Target, ACT domain protein from Eubacteriales: MFIKQLSVFLENKRGRLVEITELIAQAGIDLRAVSLADTSDFGILRVIVDKPDEAEKVLRAAGHTVALTDVIAVGLKDDPGQFSKAIKVLAENNIQVEYMYAFTGNHQGTAYVIMKLDDLDAGIKALNQSGATILTTDDVYNM
Starting binder, a nanobody numbered sequentially along the chain: QVQLQESGGGLVQAGGSLRLSCAASGNEDSFPLMGWYRQAPGKEREFVAAINTTGKAYYADSVKGRFTISRDNAKNTVYLQMNSLKPEDTAVYYCASDFEDYWGQGTQVTVSS

Backbone model:
Amino acid sequence: MFIKQLSVFLENKRGRLVEITELIAQAGIDLRAVSLADTSDFGILRVIVDKPDEAEKVLRAAGHTVALTDVIAVGLKDDPGQFSKAIKVLAENNIQVEYMYAFTGNHQGTAYVIMKLDDLDAGIKALNQSGATILTTDDVYNM
Amino acid sequence: QVQLQESGGGLVQAGGSLRLSCAASGNEDSFPLMGWYRQAPGKEREFVAAINTTGKAYYADSVKGRFTISRDNAKNTVYLQMNSLKPEDTAVYYCASDFEDYWGQGTQVTVSS
């Protein structure tokens, strides 16, 4: 149950983020999650959208450097300690979380987190056995 | 699965040159962004250079004018030509692709004073 993340390379130039978000909006593509990893030299914008293949085409046509990356969406009840439990399960199974970020908006007392793992198949298995919910592509794209 | 294999590292005197190569293979037919990072002992990994499929290149300020990144799209191979090397360039150099989603095992570059 891998979902496609859109990764966009951001030069150290003002206005790049506005341009990218406006292109996505103008194409009628909904934003599910966003994360900006920024350094002194460049940034990486990571987004989950409802139409990843279309977003890739739109951004490439505008001259942006883009890729699609496999990630998972993990549902956690909004109870204390649920996040740390999920992280502990992954660590106990020798699965590294390379990065993570939250879904936008409210989802009925459930927090959804995007995770990039070093082994997605093993991570899904471990998280399922611990009782965490892993969203399907239909869940993410058809919200 | 994507695999990245670096080569070309070694020992060189200050002022010298080295050329690093990184071949990418796997289920991907293209790699939108390929690049190089480095990590010196006791320091965090830092960006060096990146290049996209159209040949647009990006460099860290510390290497501009001395390093040149290039790629051969048909071979999915990226190259880093490193000129005017300094002892401060001593590090393990890592190839990375697709926005840091895939990493090679690294190749050692040592610049003697």
């Amino acid at each position: 149950m891998f979902i496609k993340q859109l990764s966009v390379f951001l030069e150290n130039k003002r206005g790049r983020l506005v341009e990218i978000t406006e292109l996505i909006a103008q194409a009628g593509i909904d934003l599910r999650a966003v994360s900006l990893a920024d350094t002194s030299d460049f940034g990486i914008l990571r987004v989950i959208v409802d139409k990843p293949d279309e977003a890739e085409k739109v951004l490439r046509a505008a001259g942006h450097t883009v890729a699609l990356t496999d990630v998972i969406a993990v549902g956690l009840k909004d109870d204390p300690g649920q996040f740390s439990k999920a992280i502990k399960v992954l660590a106990e199974n020798n699965i590294q979380v390379e990065y993570m970020y939250a879904f936008t908006g409210n989802h009925q007392g459930t927090a959804y987190v995007i995770m990039k793992l070093d082994d997605l198949d093993a991570g899904i298995k471990a998280l399922n056995q611990s009782g965490a919910t892993i969203l399907t592509t239909d869940d993410v794209y058809n919200m | 699965q994507v695999q990245l294999q670096e080569s070309g590292g070694g020992l060189v005197q200050a002022g010298g040159s080295l050329r690093l190569s990184c071949a990418a293979s796997g289920n991907e037919d293209s790699f939108p962004l390929m690049g190089w990072y480095r990590q010196a002992p006791g320091k965090e990994r830092e960006f060096v250079a990146a290049i996209n499929t159209t040949g647009k290149a990006y460099y860290a300020d510390s290497v501009k004018g001395r390093f040149t990144i290039s790629r051969d799209n048909a071979k999915n191979t990226v190259y880093l030509q490193m000129n005017s090397l300094k002892p401060e360039d001593t590090a393990v150099y890592y190839c990375a692709s697709d926005f840091e989603d895939y990493w090679g095992q690294g190749t050692q570059v040592t610049v003697s004073s």

Everything below, from the structures to the verdicts on binding, was computed, not measured.

### Variant 1: L33->S + F99->Y

Against the target, L33->S + F99->Y was predicted to make for a far worse binder. Only a variant predicted to beat the best design so far replaces it, so the starting design stayed. Its L33, in CDR1, packed against the target's F9 and T65. Its F99, in CDR3, sat among S7, V8, F9, I44, T65, V66 and A67. The model couldn't place either new side chain reliably. Both mutations add a polar hydroxyl in a largely greasy area, which may be the problem, but the pair can't be split.

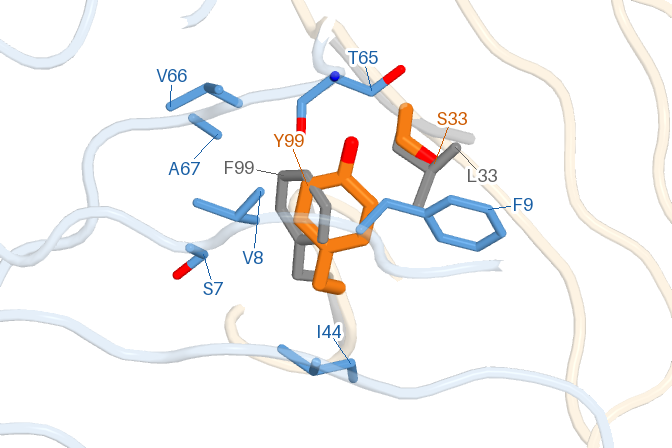
Close-up of L33->S + F99->Y, with the old side chains gray, the new ones orange and the target's residues, including F9, I44, T65 and V66, blue. These views use one predicted model apiece and draw its polar contacts as dashes; only those that persist from model to model count as bonds in the text.

### Variant 2: Y58->I + F99->H

With Y58->I + F99->H in place, the target was predicted to be engaged far worse than by the best design so far. Y58, in CDR2, had packed on the target's F9 and E11, while F99 filled the hydrophobic patch described above. The new contacts are unknown, as the modelled pose wasn't trustworthy. Histidine is more polar than phenylalanine, so it probably suited that patch less well, though the loss of Y58 may have mattered too.

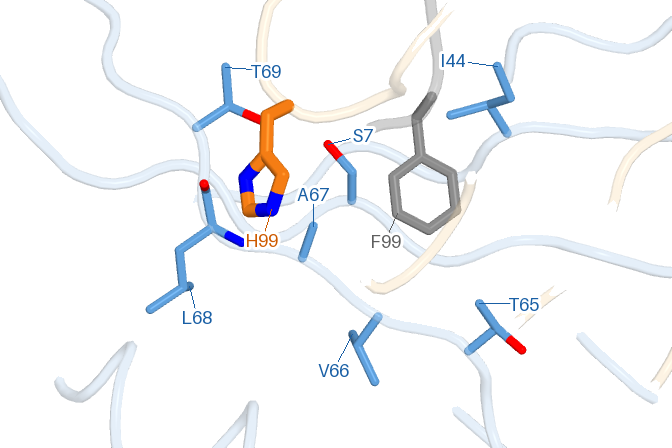
Close-up of F99->H laid onto the earlier design's pose, with the target's S7, I44, T65, V66, A67, L68 and T69.

### Variant 3: F99->Y + E100->D

In terms of binding, F99->Y + E100->D was predicted to be a step backward from the best design so far. E100, next to F99 in CDR3, had packed on the target's I44. Aspartate keeps the negative charge but is shorter, so it may have reached I44 less well. Tyrosine keeps the aromatic ring of F99 and adds a hydroxyl. Neither new contact could be modelled with confidence, so the blame can't be divided.

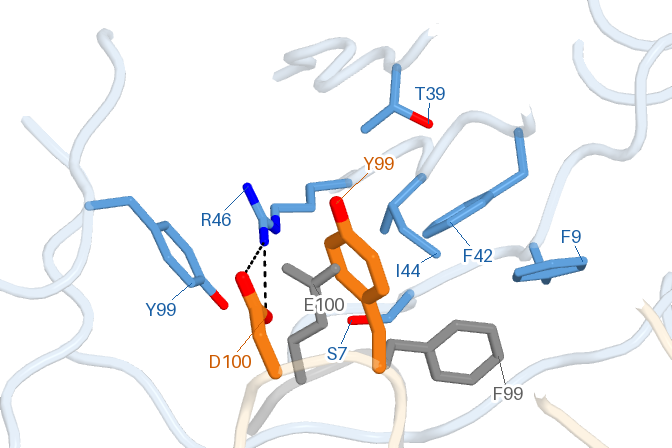
Close-up of F99->Y + E100->D, with the target's S7, F9, T39, F42, I44, R46 and Y99.

### Variant 4: N52->H + D101->L

Against the target, N52->H + D101->L was predicted to make for a far worse binder. N52, in CDR2, had hydrogen-bonded to the target's T65 and packed on it. D101, in CDR3, had hydrogen-bonded to the target's T69 and Y99. Leucine's side chain can't hydrogen-bond, so those last two bonds were presumably lost. What histidine did at position 52 is unclear, because the new pose was unreliable.

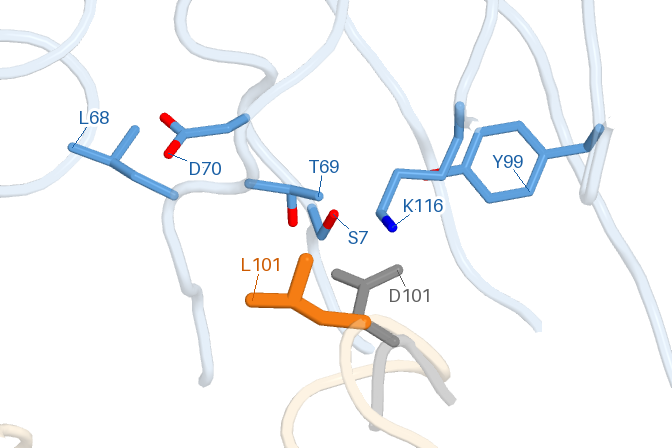
Close-up of D101->L, with the target's S7, L68, T69, D70, Y99 and K116.

### Variant 5: F99->L + D101->L

With F99->L + D101->L in place, the target was predicted to be engaged far worse than by the best design so far. Leucine at 99 stays hydrophobic but gives up the aromatic ring that had packed across S7 to A67. Leucine at 101 again can't replace the aspartate's hydrogen bonds to the target's T69 and Y99. That second change is a plausible cause, but the new contacts weren't resolved and the two mutations came together.

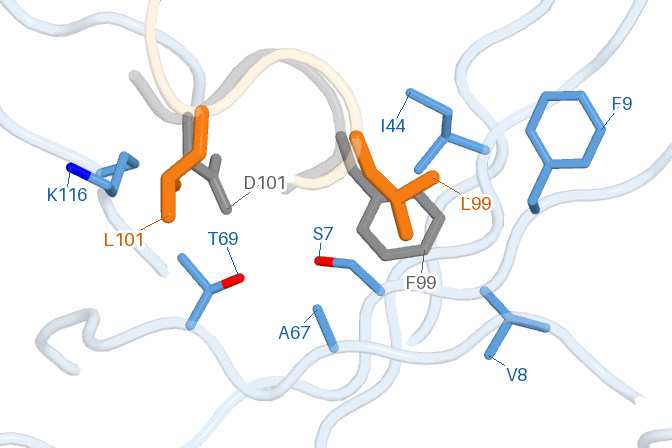
Close-up of F99->L + D101->L, with the target's S7, V8, F9, I44, A67, T69 and K116.

### Variant 6: F99->A

In terms of binding, F99->A was predicted to be a step backward from the best design so far. This mutation came alone, so the loss belongs to position 99. Alanine is hydrophobic but tiny, and it probably left much of the space between the target's F9, I44 and V66 unfilled. The model offered no dependable view of what A99 touched instead.

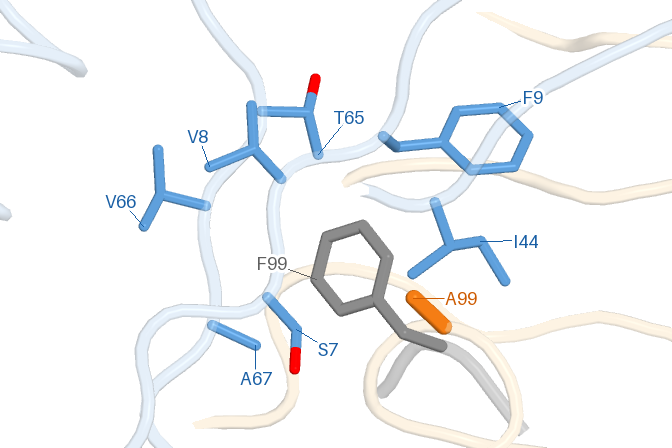
Close-up of F99->A, with the target's S7, V8, F9, I44, T65, V66 and A67.

### Variant 7: L33->R + N52->K

Against the target, L33->R + N52->K was predicted to make for a far worse binder. The old L33 had packed on the target's F9 and T65, and N52 had hydrogen-bonded to T65. The variant put two positive charges there. Burying charge against a phenylalanine is usually costly, which may explain the drop, but the new side chains had no reliable placement.

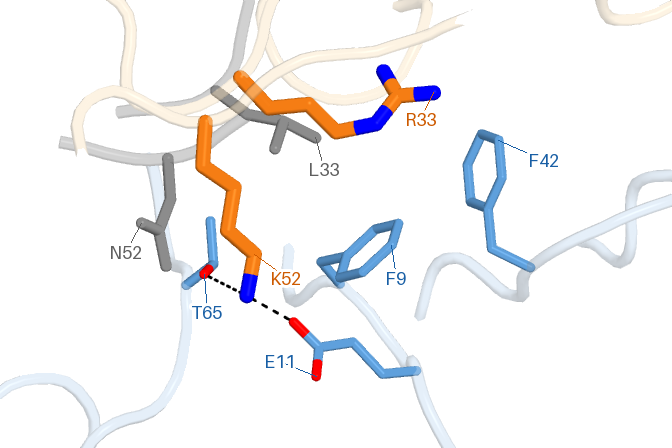
Close-up of L33->R + N52->K, with the target's F9, E11, F42 and T65.

### Variant 8: N52->Y + Y58->N

With N52->Y + Y58->N in place, the target was predicted to be engaged far worse than by the best design so far. These two CDR2 positions in effect swapped residues. N52 had bonded to the target's T65, and Y58 had covered F9 and E11. Asparagine is smaller and more polar than tyrosine, so it likely covered F9 less well. Whether the bulky Y52 also did harm can't be told from an uncertain pose.

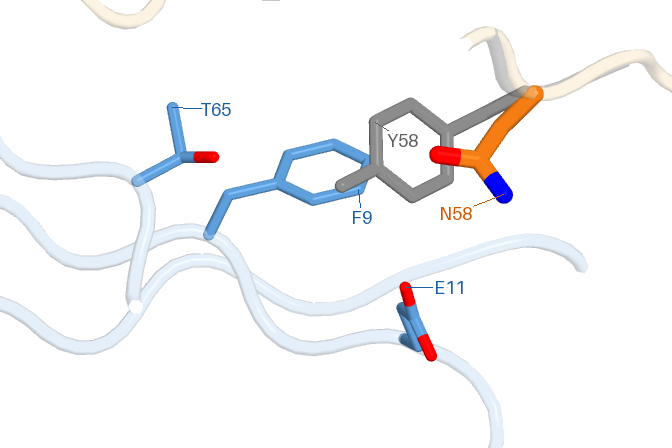
Close-up of Y58->N laid onto the earlier design's pose, with the target's F9, E11 and T65.

### Variant 9: D29->S

In terms of binding, D29->S was predicted to be neither a gain nor a loss relative to the best design so far, which was kept. D29, in CDR1, had no steady contact with the target, and neither did S29. Swapping a charge for a small polar group therefore changed little, presumably because nothing on the target was near enough to notice.

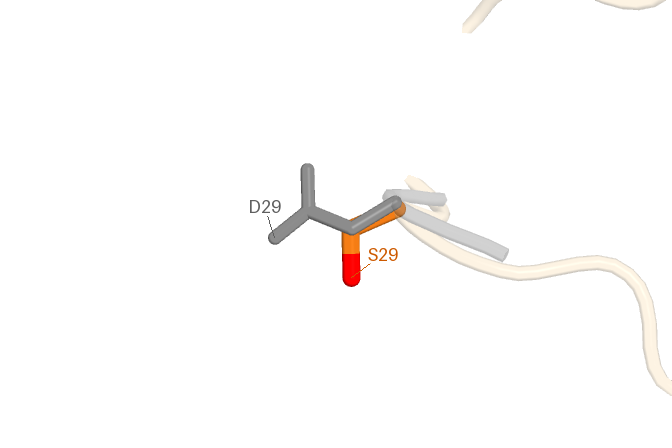
Close-up of D29->S, where no target residue is close enough to be drawn.

### Variant 10: N52->H + Y58->R

Against the target, N52->H + Y58->R was predicted to make for a far worse binder. An arginine at 58 might look attractive, since the target's E11 is negative and Y58 had packed on it. But Y58 had also packed on F9, and a charged side chain is probably a poorer partner there. N52's hydrogen bond to T65 was at stake too, and the new arrangement couldn't be modelled confidently.

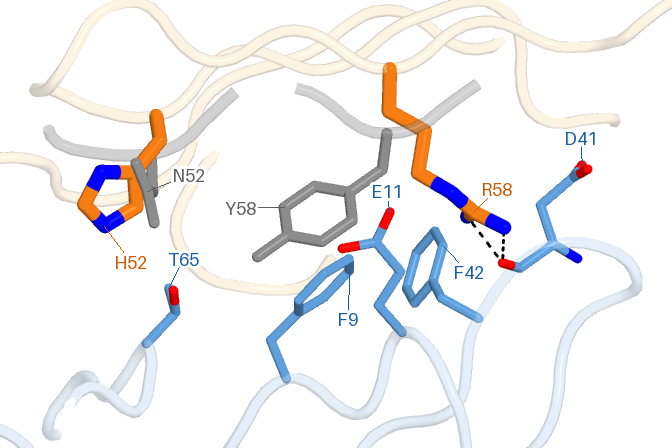
Close-up of N52->H + Y58->R, with the target's F9, E11, D41, F42 and T65.

### Variant 11: Y58->F + F99->S

With Y58->F + F99->S in place, the target was predicted to be engaged far worse than by the best design so far. Phenylalanine at 58 keeps the ring and drops only the hydroxyl. Serine at 99 is the more drastic change, small and polar where F99 had packed on seven target residues. It is the likelier culprit, though the pair was never separated and its contacts remain unknown.

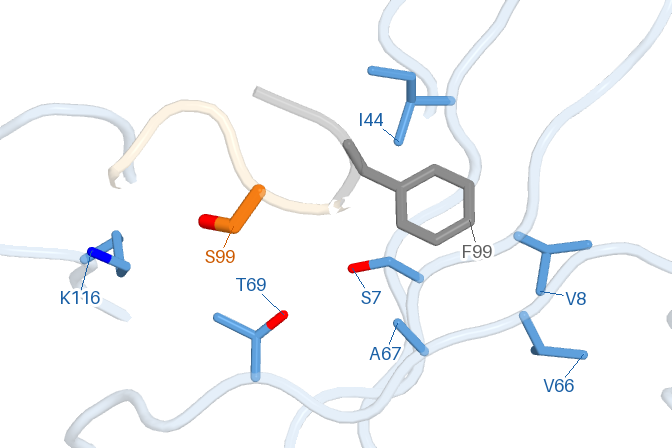
Close-up of F99->S laid onto the earlier design's pose, with the target's S7, V8, I44, V66, A67, T69 and K116.

### Variant 12: T53->D

In terms of binding, T53->D was predicted to be an improvement over the best design so far, and it took that place. T53, in CDR2, had made no steady contact with the target. D53 formed a salt bridge with the target's R60. Opposite charges attract, and as this was the only mutation, the new pairing is the natural explanation for the gain.

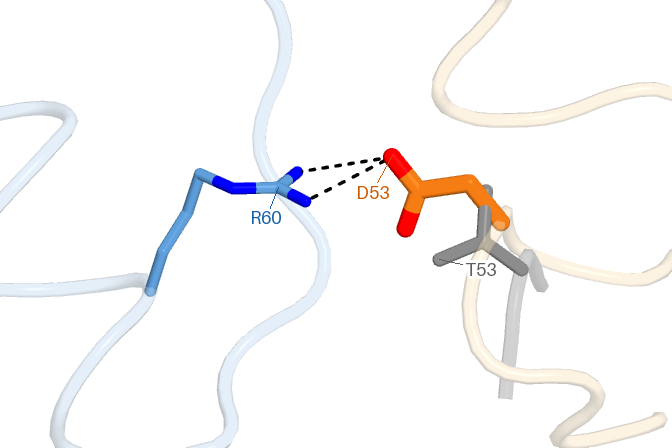
Close-up of T53->D, with the target's R60.

### Variant 13: D53->A + F99->Y

Against the target, D53->A + F99->Y was predicted to make for a far worse binder. Alanine carries no charge, so it can't keep the salt bridge to the target's R60. The mutation at 99 again put a hydroxyl where F99 had packed on hydrophobic neighbors. Both changes plausibly hurt, but their shares are unknown and the new pose was not dependable. D53 and F99 stayed.

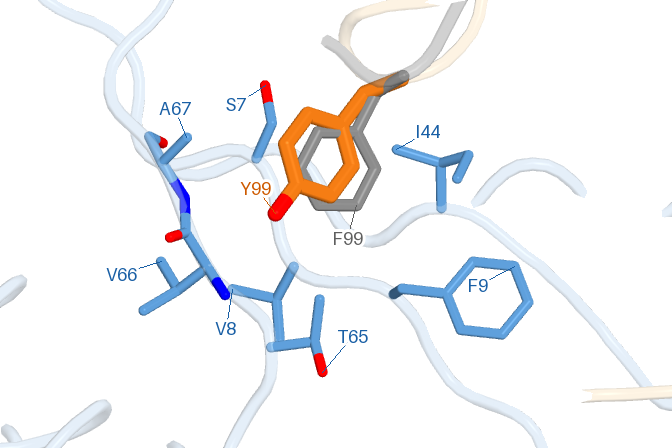
Close-up of F99->Y, with the target's S7, V8, F9, I44, T65, V66 and A67.

### Variant 14: E100->S + D101->Y

With E100->S + D101->Y in place, the target was predicted to be engaged better than by the best design so far, so both mutations were carried forward. E100 had packed on the target's I44, and S100 touched nothing steadily. D101 had sat near the target's E98, negative beside negative. Y101 instead packed on E98 and K116, and its side chain hydrogen-bonded to the backbone of L117. Binder F47 also gained packing on F9. Removing the repulsion probably helped, but the pair shares the credit.

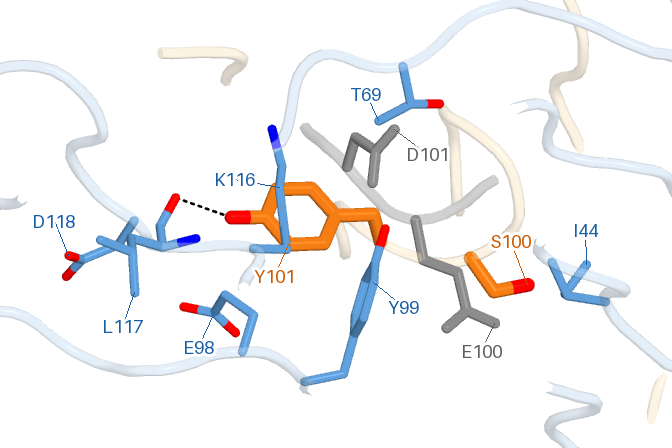
Close-up of E100->S + D101->Y, with the target's I44, T69, E98, Y99, K116, L117 and D118.

### Variant 15: F99->L

In terms of binding, F99->L was predicted to be a step backward from the best design so far. L99 kept most of the hydrophobic packing, losing only V8, and its backbone hydrogen-bonded to the target's S7 and T69. Elsewhere, K56 gained a salt bridge with E11, while F47 lost F9 and Y101 lost K116. The contact list looks balanced, so it doesn't clearly explain the loss. The missing aromatic ring may be part of it.

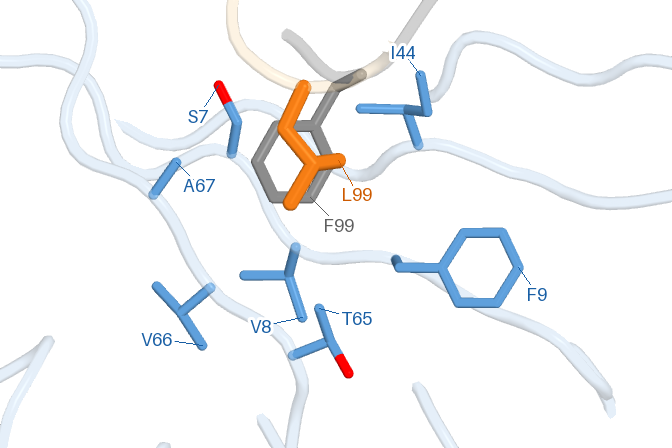
Close-up of F99->L, with the target's S7, V8, F9, I44, T65, V66 and A67.

### Variant 16: F99->L + Y101->N

Against the target, F99->L + Y101->N was predicted to make for a far worse binder. L99 packed much as in the previous variant, but without the backbone hydrogen bonds. N101 hydrogen-bonded to the target's E98, in place of tyrosine's packing on E98 and K116 and its bond to L117. Since F99->L alone was predicted to cost less, Y101->N seems to have added harm, perhaps because asparagine offers less surface.

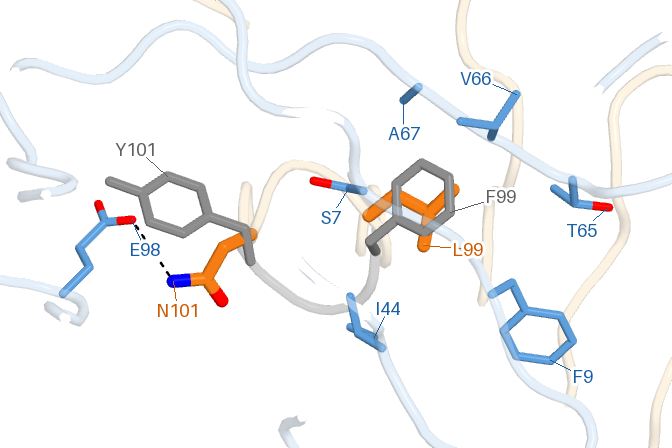
Close-up of F99->L + Y101->N, with the target's S7, F9, I44, T65, V66, A67 and E98.

### Variant 17: D98->P + F99->L

With D98->P + F99->L in place, the target was predicted to be engaged better than by the best design so far, and the pair was kept. D98 had made no steady contact, and P98 only grazed the target's I44. L99 packed as in variant 15, with the same backbone hydrogen bonds to S7 and T69, and Y101 now packed on the target's Y99. As F99->L alone was predicted to lose, the proline appears to matter in this pairing. Proline stiffens a chain, which may have helped the loop hold leucine in place.

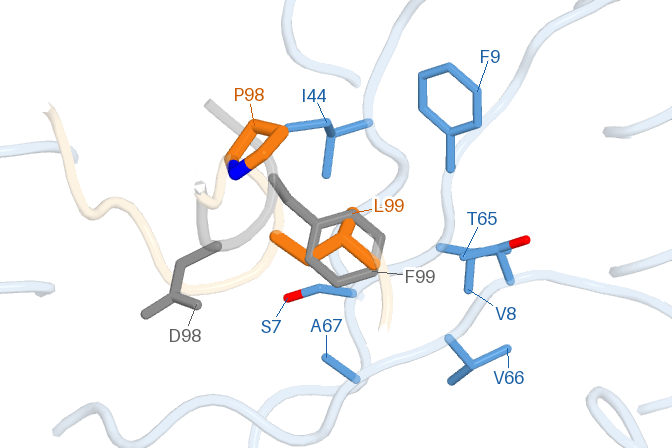
Close-up of D98->P + F99->L, with the target's S7, V8, F9, I44, T65, V66 and A67.

### Variant 18: K56->E + Y58->G

In terms of binding, K56->E + Y58->G was predicted to be a large step backward from the best design so far. K56 had sat near the target's R16, positive beside positive, so a glutamate might seem welcome. But Y58 had packed on F9 and E11, and glycine has no side chain to do that. This loss probably outweighed any relief at 56, though the new pose was too uncertain to check.

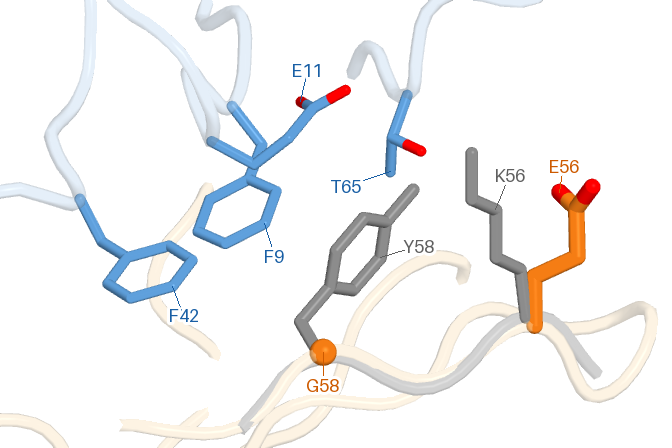
Close-up of K56->E + Y58->G laid onto the earlier design's pose, with the target's F9, E11, F42 and T65.

### Where it ended up

The overall best was variant 17, carrying T53->D, D98->P, F99->L, E100->S and D101->Y, and predicted to bind far better than the start.

Final design: QVQLQESGGGLVQAGGSLRLSCAASGNEDSFPLMGWYRQAPGKEREFVAAINDTGKAYYADSVKGRFTISRDNAKNTVYLQMNSLKPEDTAVYYCASPLSYYWGQGTQVTVSS

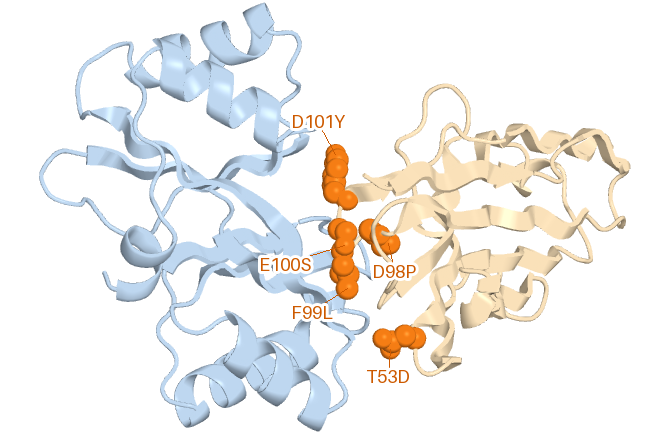
The whole final complex, with the target pale blue, the binder pale orange and the side chains that differ from the start shown as orange spheres.

### What this target wants from a binder

The predictions favor a large hydrophobic side chain at position 99, set among the target's S7, F9, I44, T65, V66 and A67. Phenylalanine served well there, and leucine did better only alongside P98. Alanine lost on its own, and tyrosine, histidine and serine appeared only in losing pairs.

At 53, they favor an acid to meet R60. At 101, tyrosine beside E98 and Y99 looks best, though it arrived with S100. Leucine and asparagine at 101 came only in losing variants, and an acid there sits close to E98's like charge.

Keeping L33 against F9 and T65, N52 bonded to T65, and Y58 over F9 and E11 also looks wise. Every variant that changed them was predicted to be far worse, but always with a second mutation, so that advice is less certain. K56 is an open question, and position 29 seems free to vary.

Above all, the predictions warn against putting small or polar groups into the hydrophobic patch, or like charges beside the target's own.